# Side-chain swaps in a minibinder for an Asgard SpoVT-AbrB protein

The target was a SpoVT-AbrB domain-containing protein from the Asgard group.

Target sequence: MTKGDMTQARVLKIEKGGRITLPEAFVDRIGQQYGLAILVVKDGNVKLYPVDSSTVMYLKLVIEKLSKSFLEELTMVFMEVGLEDILFTSGICQAADQCFYECYFTPKQLNVEVSNLKDRLQGITGVKEVLLNEVQTSG

Starting binder: GLRIVLIPDVFKEVWTRLLDYIEENNLKVLEITWIVENVGEYIEAIARAKLISDDPNAEVVIIVRRPKIEEV

Predicted complex (target, then binder):
């Protein structure tokens, strides 16, 4: 992993119970104890984001529509609370004004309590619901 | 000077470009999905809009890649 962005491939056995062992040299290279696993069940694949914390927060916003003002307000809230490093974000909007915005982040970044972040997010124009929970730890 | 680019910045960019394109072209949209993630030293955003069209595969894809650190 040190010579450019050279991709490596390995065939890994999925053991009984879902255990997979990543190559030791790769694990040593990234130097992180934990990983956020995004299980894309529809596609049967996994995205793994190494993290240095066992605690990751899941944020879901239910929004009337993803307007320009919503984006400005969301960005402002994130910057004000110190949330700079988001691990993964995704979402979906149906043709009507039905949108879900999702992201994952480590709460150690926050300069406010989690409940304060939730209150700030609820105040954003167009937000109908805020879900903010810890991601379940497997196993 | 150097400027740090964050995921919310790239999300705002890709979304704005997609909405502007839809409006400018009077497109009818069935569904929009997106992913924004770190890809090495870049942040990559992909937004997809499935269109209501006679072509069942009609879609608009906007891809934005920004270095996490860029010169200003």
């Amino acid at each position: 992993m040190t010579k450019g962005d050279m991709t490596q491939a390995r065939v890994l056995k999925i053991e009984k119970g879902g255990r997979i062992t990543l190559p030791e040299a790769f694990v040593d290279r990234i130097g992180q104890q934990y990983g956020l696993a995004i299980l894309v069940v529809k596609d049967g694949n996994v995205k793994l984001y190494p993290v240095d914390s066992s605690t990751v927060m899941y944020l879901k916003l239910v929004i009337e529509k993803l307007s320009k003002s919503f984006l400005e307000e969301l960005t402002m809230v994130f910057m004000e609370v110190g949330l700079e490093d988001i691990l993964f974000t995704s979402g979906i909007c149906q043709a009507a004004d039905q949108c879900f915005y999702e992201c994952y982040f480590t709460p150690k970044q926050l300069n406010v309590e989690v409940s304060n972040l939730k209150d700030r997010l609820q105040g954003i124009t167009g937000v109908k619901e805020v879900l903010l929970n810890e991601v379940q730890t497997s196993g | 000077g150097l400027r740090i680019v964050l995921i919310p910045d790239v999300f705002k960019e890709v979304w704005t470009r997609l909405l502007d394109y839809i409006e400018e072209n009077n497109l009818k949209v069935l569904e929009i999905t997106w992913i924004v993630e770190n890809v090495g030293e870049y942040i990559e955003a992909i937004a997809r809009a499935k269109l209501i069209s006679d072509d069942p595969n009609a879609e608009v894809v906007i891809i934005v890649r920004r270095p996490k650190i860029e010169e200003v």

Every structure and outcome here reflects a prediction model's view of the interface, not a laboratory measurement.

## Step 1. Glutamine in place of Phe11

Predicted binding improved with glutamine in place of the binder's Phe11. In the first helix, phenylalanine had rested against the target's Leu71 and Tyr101. Glutamine kept the Tyr101 contact and hydrogen-bonded to target Thr89 and Tyr101, suggesting that these hydroxyl-bearing residues favored a polar partner. This variant became the template, the best design so far and the basis for further swaps.

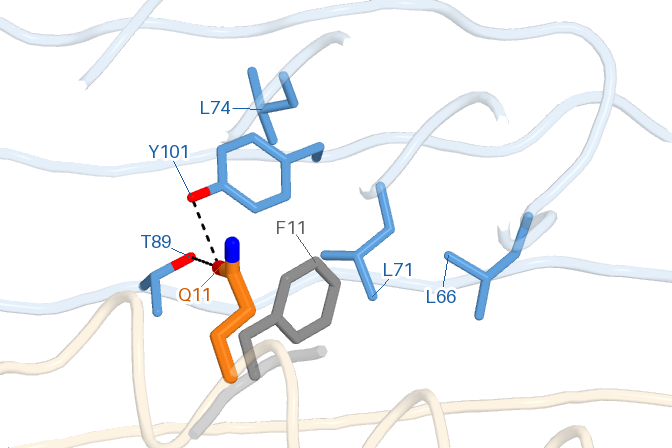
Glutamine (orange) in place of Phe11 (gray), with target residues including Leu71, Thr89 and Tyr101 in blue. Here and below, any dashes link polar atoms that lie close in one sampled model; the text goes by what most predictions agree on, which may be fewer bonds.

## Step 2. Serine in place of Glu31

With serine in place of Glu31, the binder's modelled hold loosened sharply. Glutamate, in the binder's second strand, had lain against target Ile92 and Gln94 and hydrogen-bonded to the latter. Serine was perhaps too short to do the same, but no reliable pose emerged to show this.

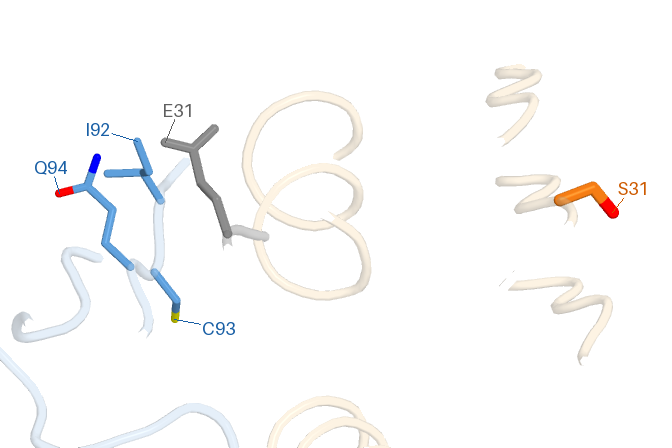
Serine in place of Glu31, overlaid on the template's pose beside target Ile92, Cys93 and Gln94.

## Step 3. Glutamine in place of Glu31

The predicted effect of glutamine in place of Glu31 was much weaker binding. The binder could not be placed with confidence. Glutamine preserves glutamate's length and can hydrogen-bond, so the negative charge may have mattered, although Glu31 had shown no salt bridge to the target.

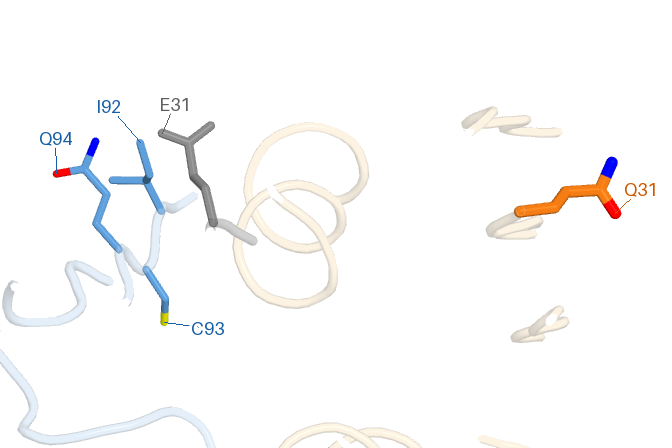
Glutamine in place of Glu31, laid onto the template's pose near target Ile92 and Gln94.

## Step 4. Glycine in place of Glu31, valine in place of Ile32

In this binder, glycine in place of Glu31 and valine in place of Ile32 greatly reduced computed binding. Ile32 had paired its backbone with target Cys93; the variant had no dependable pose. Flexible glycine may have destabilized the strand, but neither swap was tested alone.

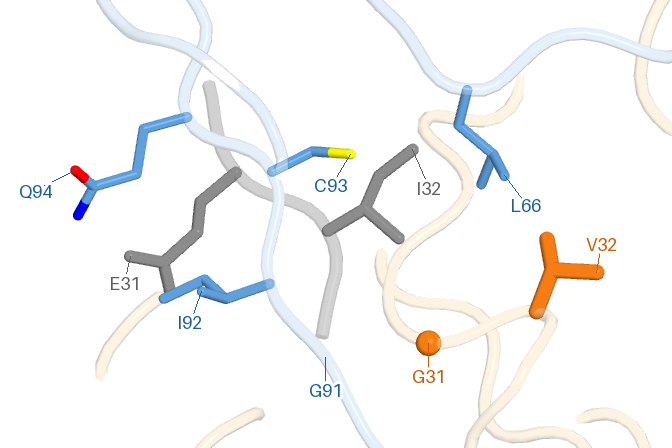
Glycine and valine in place of Glu31 and Ile32, overlaid on the template's pose near target Leu66, Ile92, Cys93 and Gln94.

## Step 5. Tyrosine in place of Glu31

With tyrosine in place of Glu31, the binder was expected to bind far worse. Its position on the target was uncertain. A large, neutral ring apparently could not stand in for glutamate beside target Ile92 and Gln94, and the template kept Glu31.

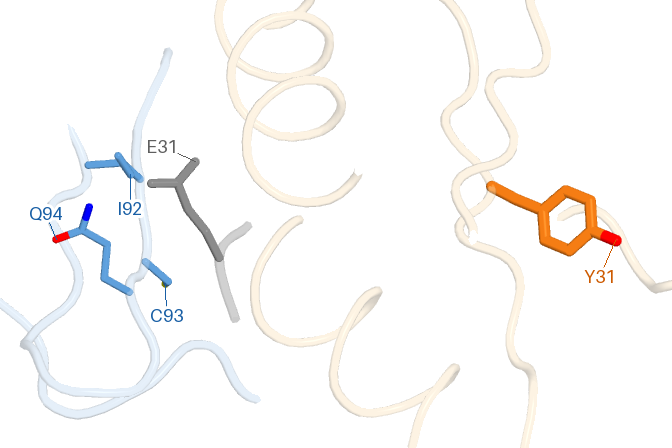
Tyrosine in place of Glu31, superimposed on the template's pose by target Ile92 and Gln94.

## Step 6. Lysine in place of Leu30, serine in place of Thr33

Introduced together, lysine in place of Leu30 and serine in place of Thr33 severely impaired predicted binding. Leu30 had made a backbone hydrogen bond with target Ala95, and Thr33 had touched target Ile92. Losing threonine's strand-favoring branch may have hurt, but with paired swaps and no trustworthy pose, the cause stayed open.

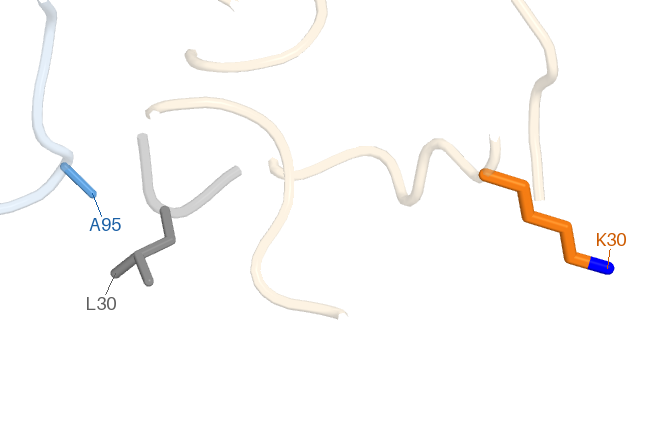
Lysine in place of Leu30, overlaid on the template's pose next to target Ala95.

## Step 7. Leucine in place of Gln11

Modelled binding fell with leucine in place of Gln11. Like the original phenylalanine, leucine touched target Leu71 and Tyr101 but offered no hydrogen bonds to Thr89 or Tyr101. Both hydrophobic residues thus trailed glutamine, supporting a polar preference here.

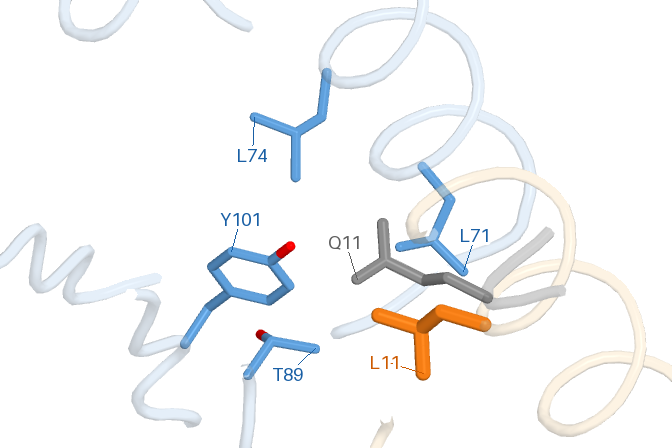
Leucine in place of Gln11, with target Leu71, Leu74, Thr89 and Tyr101.

## Step 8. Lysine in place of Leu6

With lysine in place of Leu6, the binder's predicted hold tightened. This loop position kept its contact with target Glu84 and added a salt bridge to Asp85. A positive charge plausibly suited that acidic target loop better than a hydrocarbon did. Lys6 entered the template.

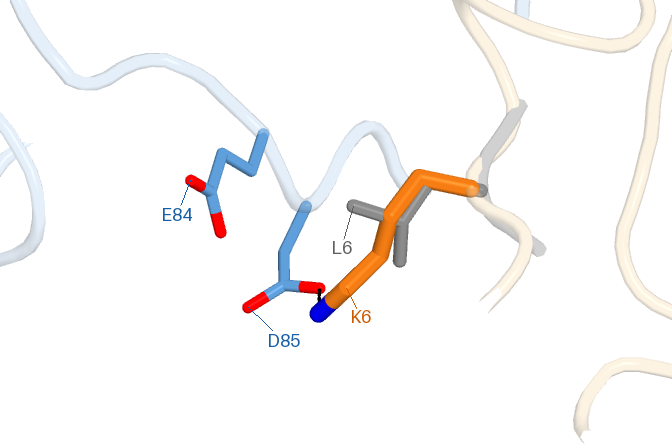
Lysine in place of Leu6, beside target Glu84 and Asp85.

## Step 9. Phenylalanine in place of Leu30

Phenylalanine in place of Leu30 left expected binding about the same. Both residues hydrogen-bonded to target Ala95 through the backbone, which probably explained why the ring added nothing. The template retained leucine.

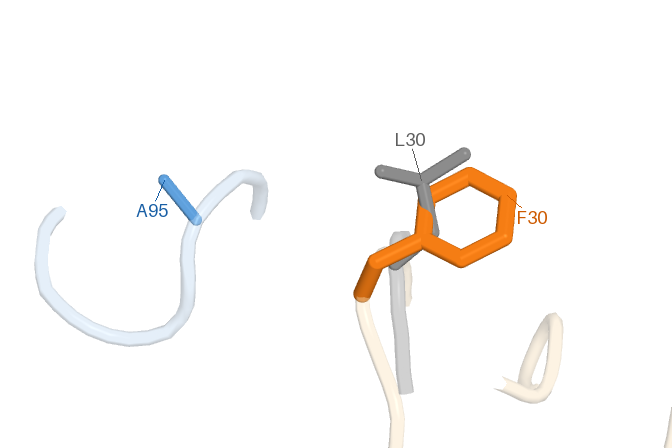
Phenylalanine in place of Leu30, next to target Ala95.

## Step 10. Aspartate in place of Glu31, leucine in place of Trp34

Aspartate in place of Glu31, combined with leucine in place of Trp34, reduced computed binding. Tryptophan had spread across target Ser90, Gly91, Ile92, Cys93 and Tyr101, whereas leucine kept only the backbone hydrogen bond to Gly91. Position 31 shifted its contact from target Ile92 to Gln94. The lost ring was a plausible cause, though the effects could not be separated, and neither swap was kept.

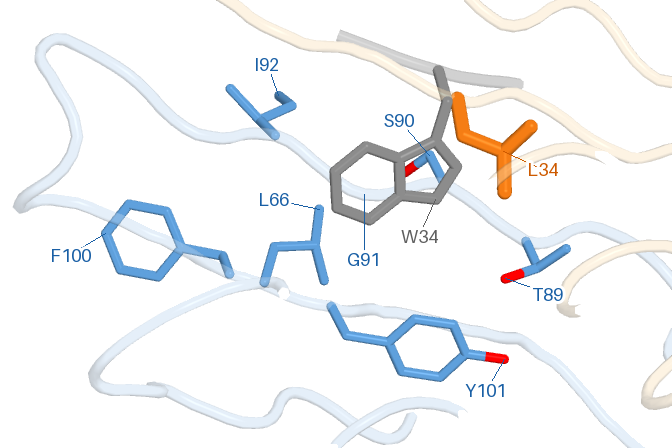
Leucine in place of Trp34, with target Ser90, Gly91, Ile92 and Tyr101.

## Step 11. Threonine in place of Ile7

When introduced into the first helix, threonine in place of Ile7 improved predicted binding. It preserved the contact with target Ile86 and added hydrogen bonds to the backbone of target Glu84 and Ile86, along with a backbone-to-backbone bond to Glu84. Nearby, binder Lys6 and Pro8 reached target Met79, while Lys6 lost its salt bridge to Asp85. A better fit against this target loop may have accounted for the gain. Thr7 was carried forward.

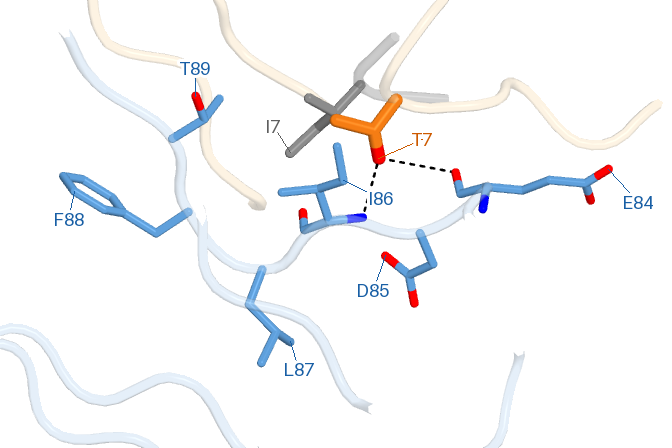
Threonine in place of Ile7, along target residues Glu84 through Thr89.

## Step 12. Glutamate in place of Asp9

Modelled binding was essentially unchanged with glutamate in place of Asp9. Either acid leaned from the first helix onto target Met79, so the extra length found no new partner. Asp9 stayed.

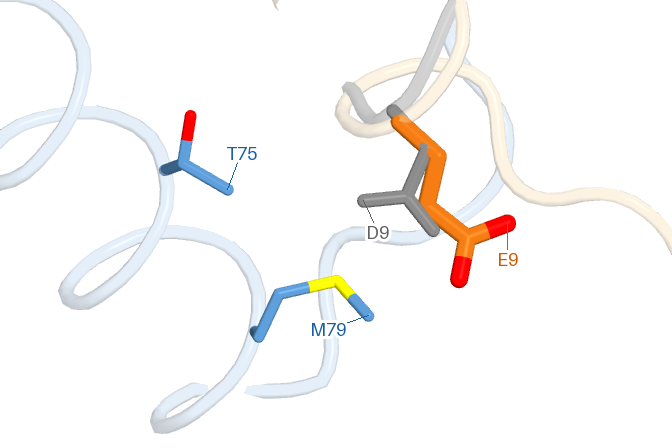
Glutamate in place of Asp9, near target Thr75 and Met79.

## Step 13. Phenylalanine in place of Trp34

With phenylalanine in place of Trp34, the computed hold on the target loosened drastically. No convincing bound arrangement remained. This lone swap suggested that an aromatic ring was not enough, and that covering target Ser90 through Cys93 and Tyr101 called for tryptophan's broader indole.

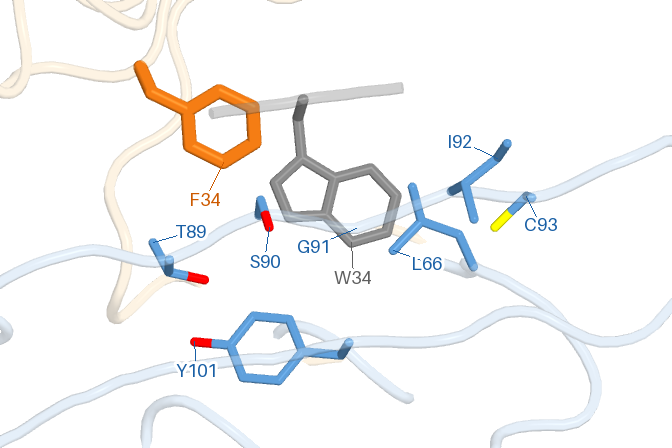
Phenylalanine in place of Trp34, laid onto the template's pose near target Gly91, Cys93 and Tyr101.

## Step 14. Phenylalanine in place of Thr7

The predicted effect of phenylalanine in place of Thr7 was about neutral. The backbone bond to target Glu84 and the contact with Ile86 survived. Threonine's side-chain hydrogen bonds disappeared, but the ring reached target Phe88 and Thr89, perhaps compensating. The template kept threonine.

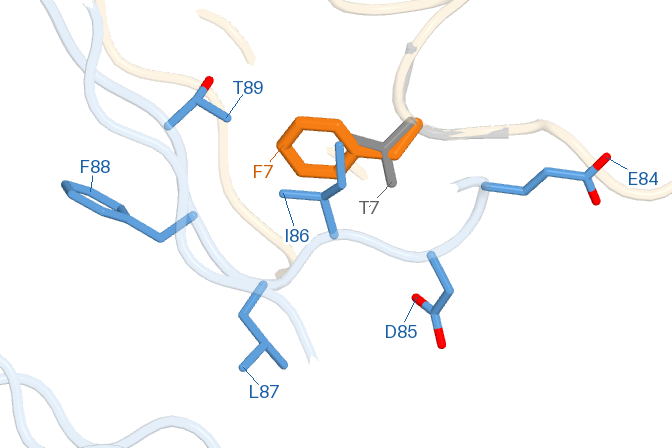
Phenylalanine in place of Thr7, with target Glu84, Ile86, Phe88 and Thr89.

## Step 15. Leucine in place of Trp15, proline in place of Asn38

In this binder, leucine in place of Trp15 and proline in place of Asn38 boosted predicted binding. In the first helix, leucine retained tryptophan's contacts with target Leu66 and Leu71 but gave up Leu74 and Tyr101. In the second strand, proline settled against target Tyr49, which asparagine had only grazed. Leucine's compactness or proline's rigidity may have helped, but neither was tested separately. Both joined the template.

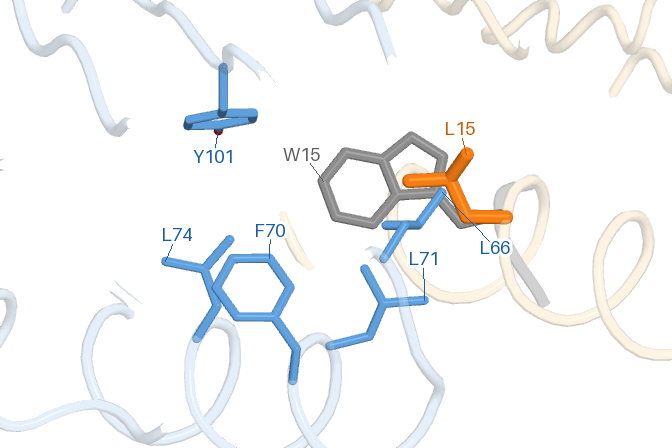
Leucine in place of Trp15, among target Leu66, Phe70, Leu71, Leu74 and Tyr101.

## Step 16. Lysine in place of Ile4

With lysine in place of Ile4, the binder was expected to bind about equally well. Isoleucine, in the first strand, had made no consistent target contact, while lysine formed salt bridges with target Glu84 and Asp85. The contacts did not explain the lack of benefit, and the swap was dropped.

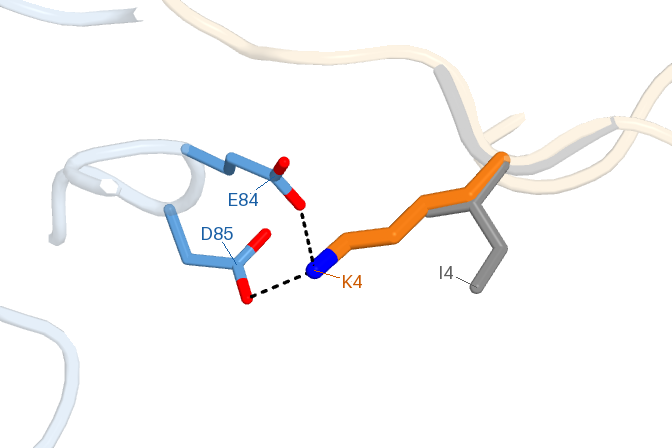
Lysine in place of Ile4, near target Glu84 and Asp85.

## What the predictions favored

The best design came from step 15 and carried Lys6, Thr7, Gln11, Leu15 and Pro38. Its predicted binding was far better than the starting binder's.

Final binder: GLRIVKTPDVQKEVLTRLLDYIEENNLKVLEITWIVEPVGEYIEAIARAKLISDDPNAEVVIIVRRPKIEEV

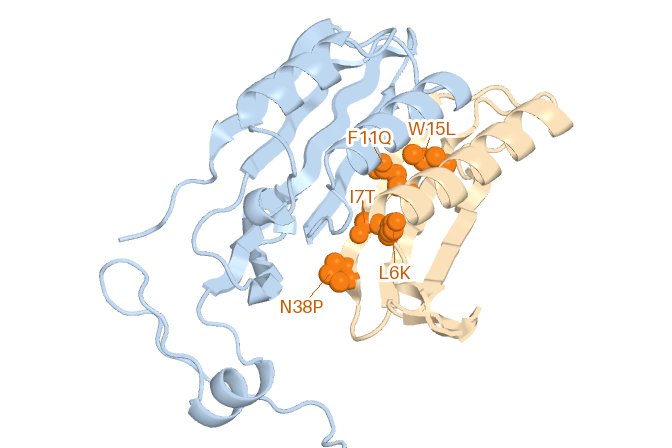
The final complex, with the target pale blue, the binder pale orange and side chains that differ from the start as orange spheres.

The predictions favored a binder strand paired with the target's, through backbone hydrogen bonds from Ile32, Trp34 and Val36 to target Cys93, Gly91 and Thr89, respectively. On that strand they preferred glutamate at 31 and tryptophan at 34, while position 30 accepted leucine or phenylalanine.

In and beside the binder's first helix, they favored lysine at 6 against the acidic target loop, threonine or phenylalanine at 7, and a hydrogen-bonding glutamine at 11. Leucine at 15 and proline at 38 were favored as a pair.

The choices to avoid were neutral replacements for Glu31, smaller side chains at 34, hydrophobic residues at 11, and lysine at 30 combined with serine at 33. Extra salt bridges did not by themselves guarantee better predicted binding.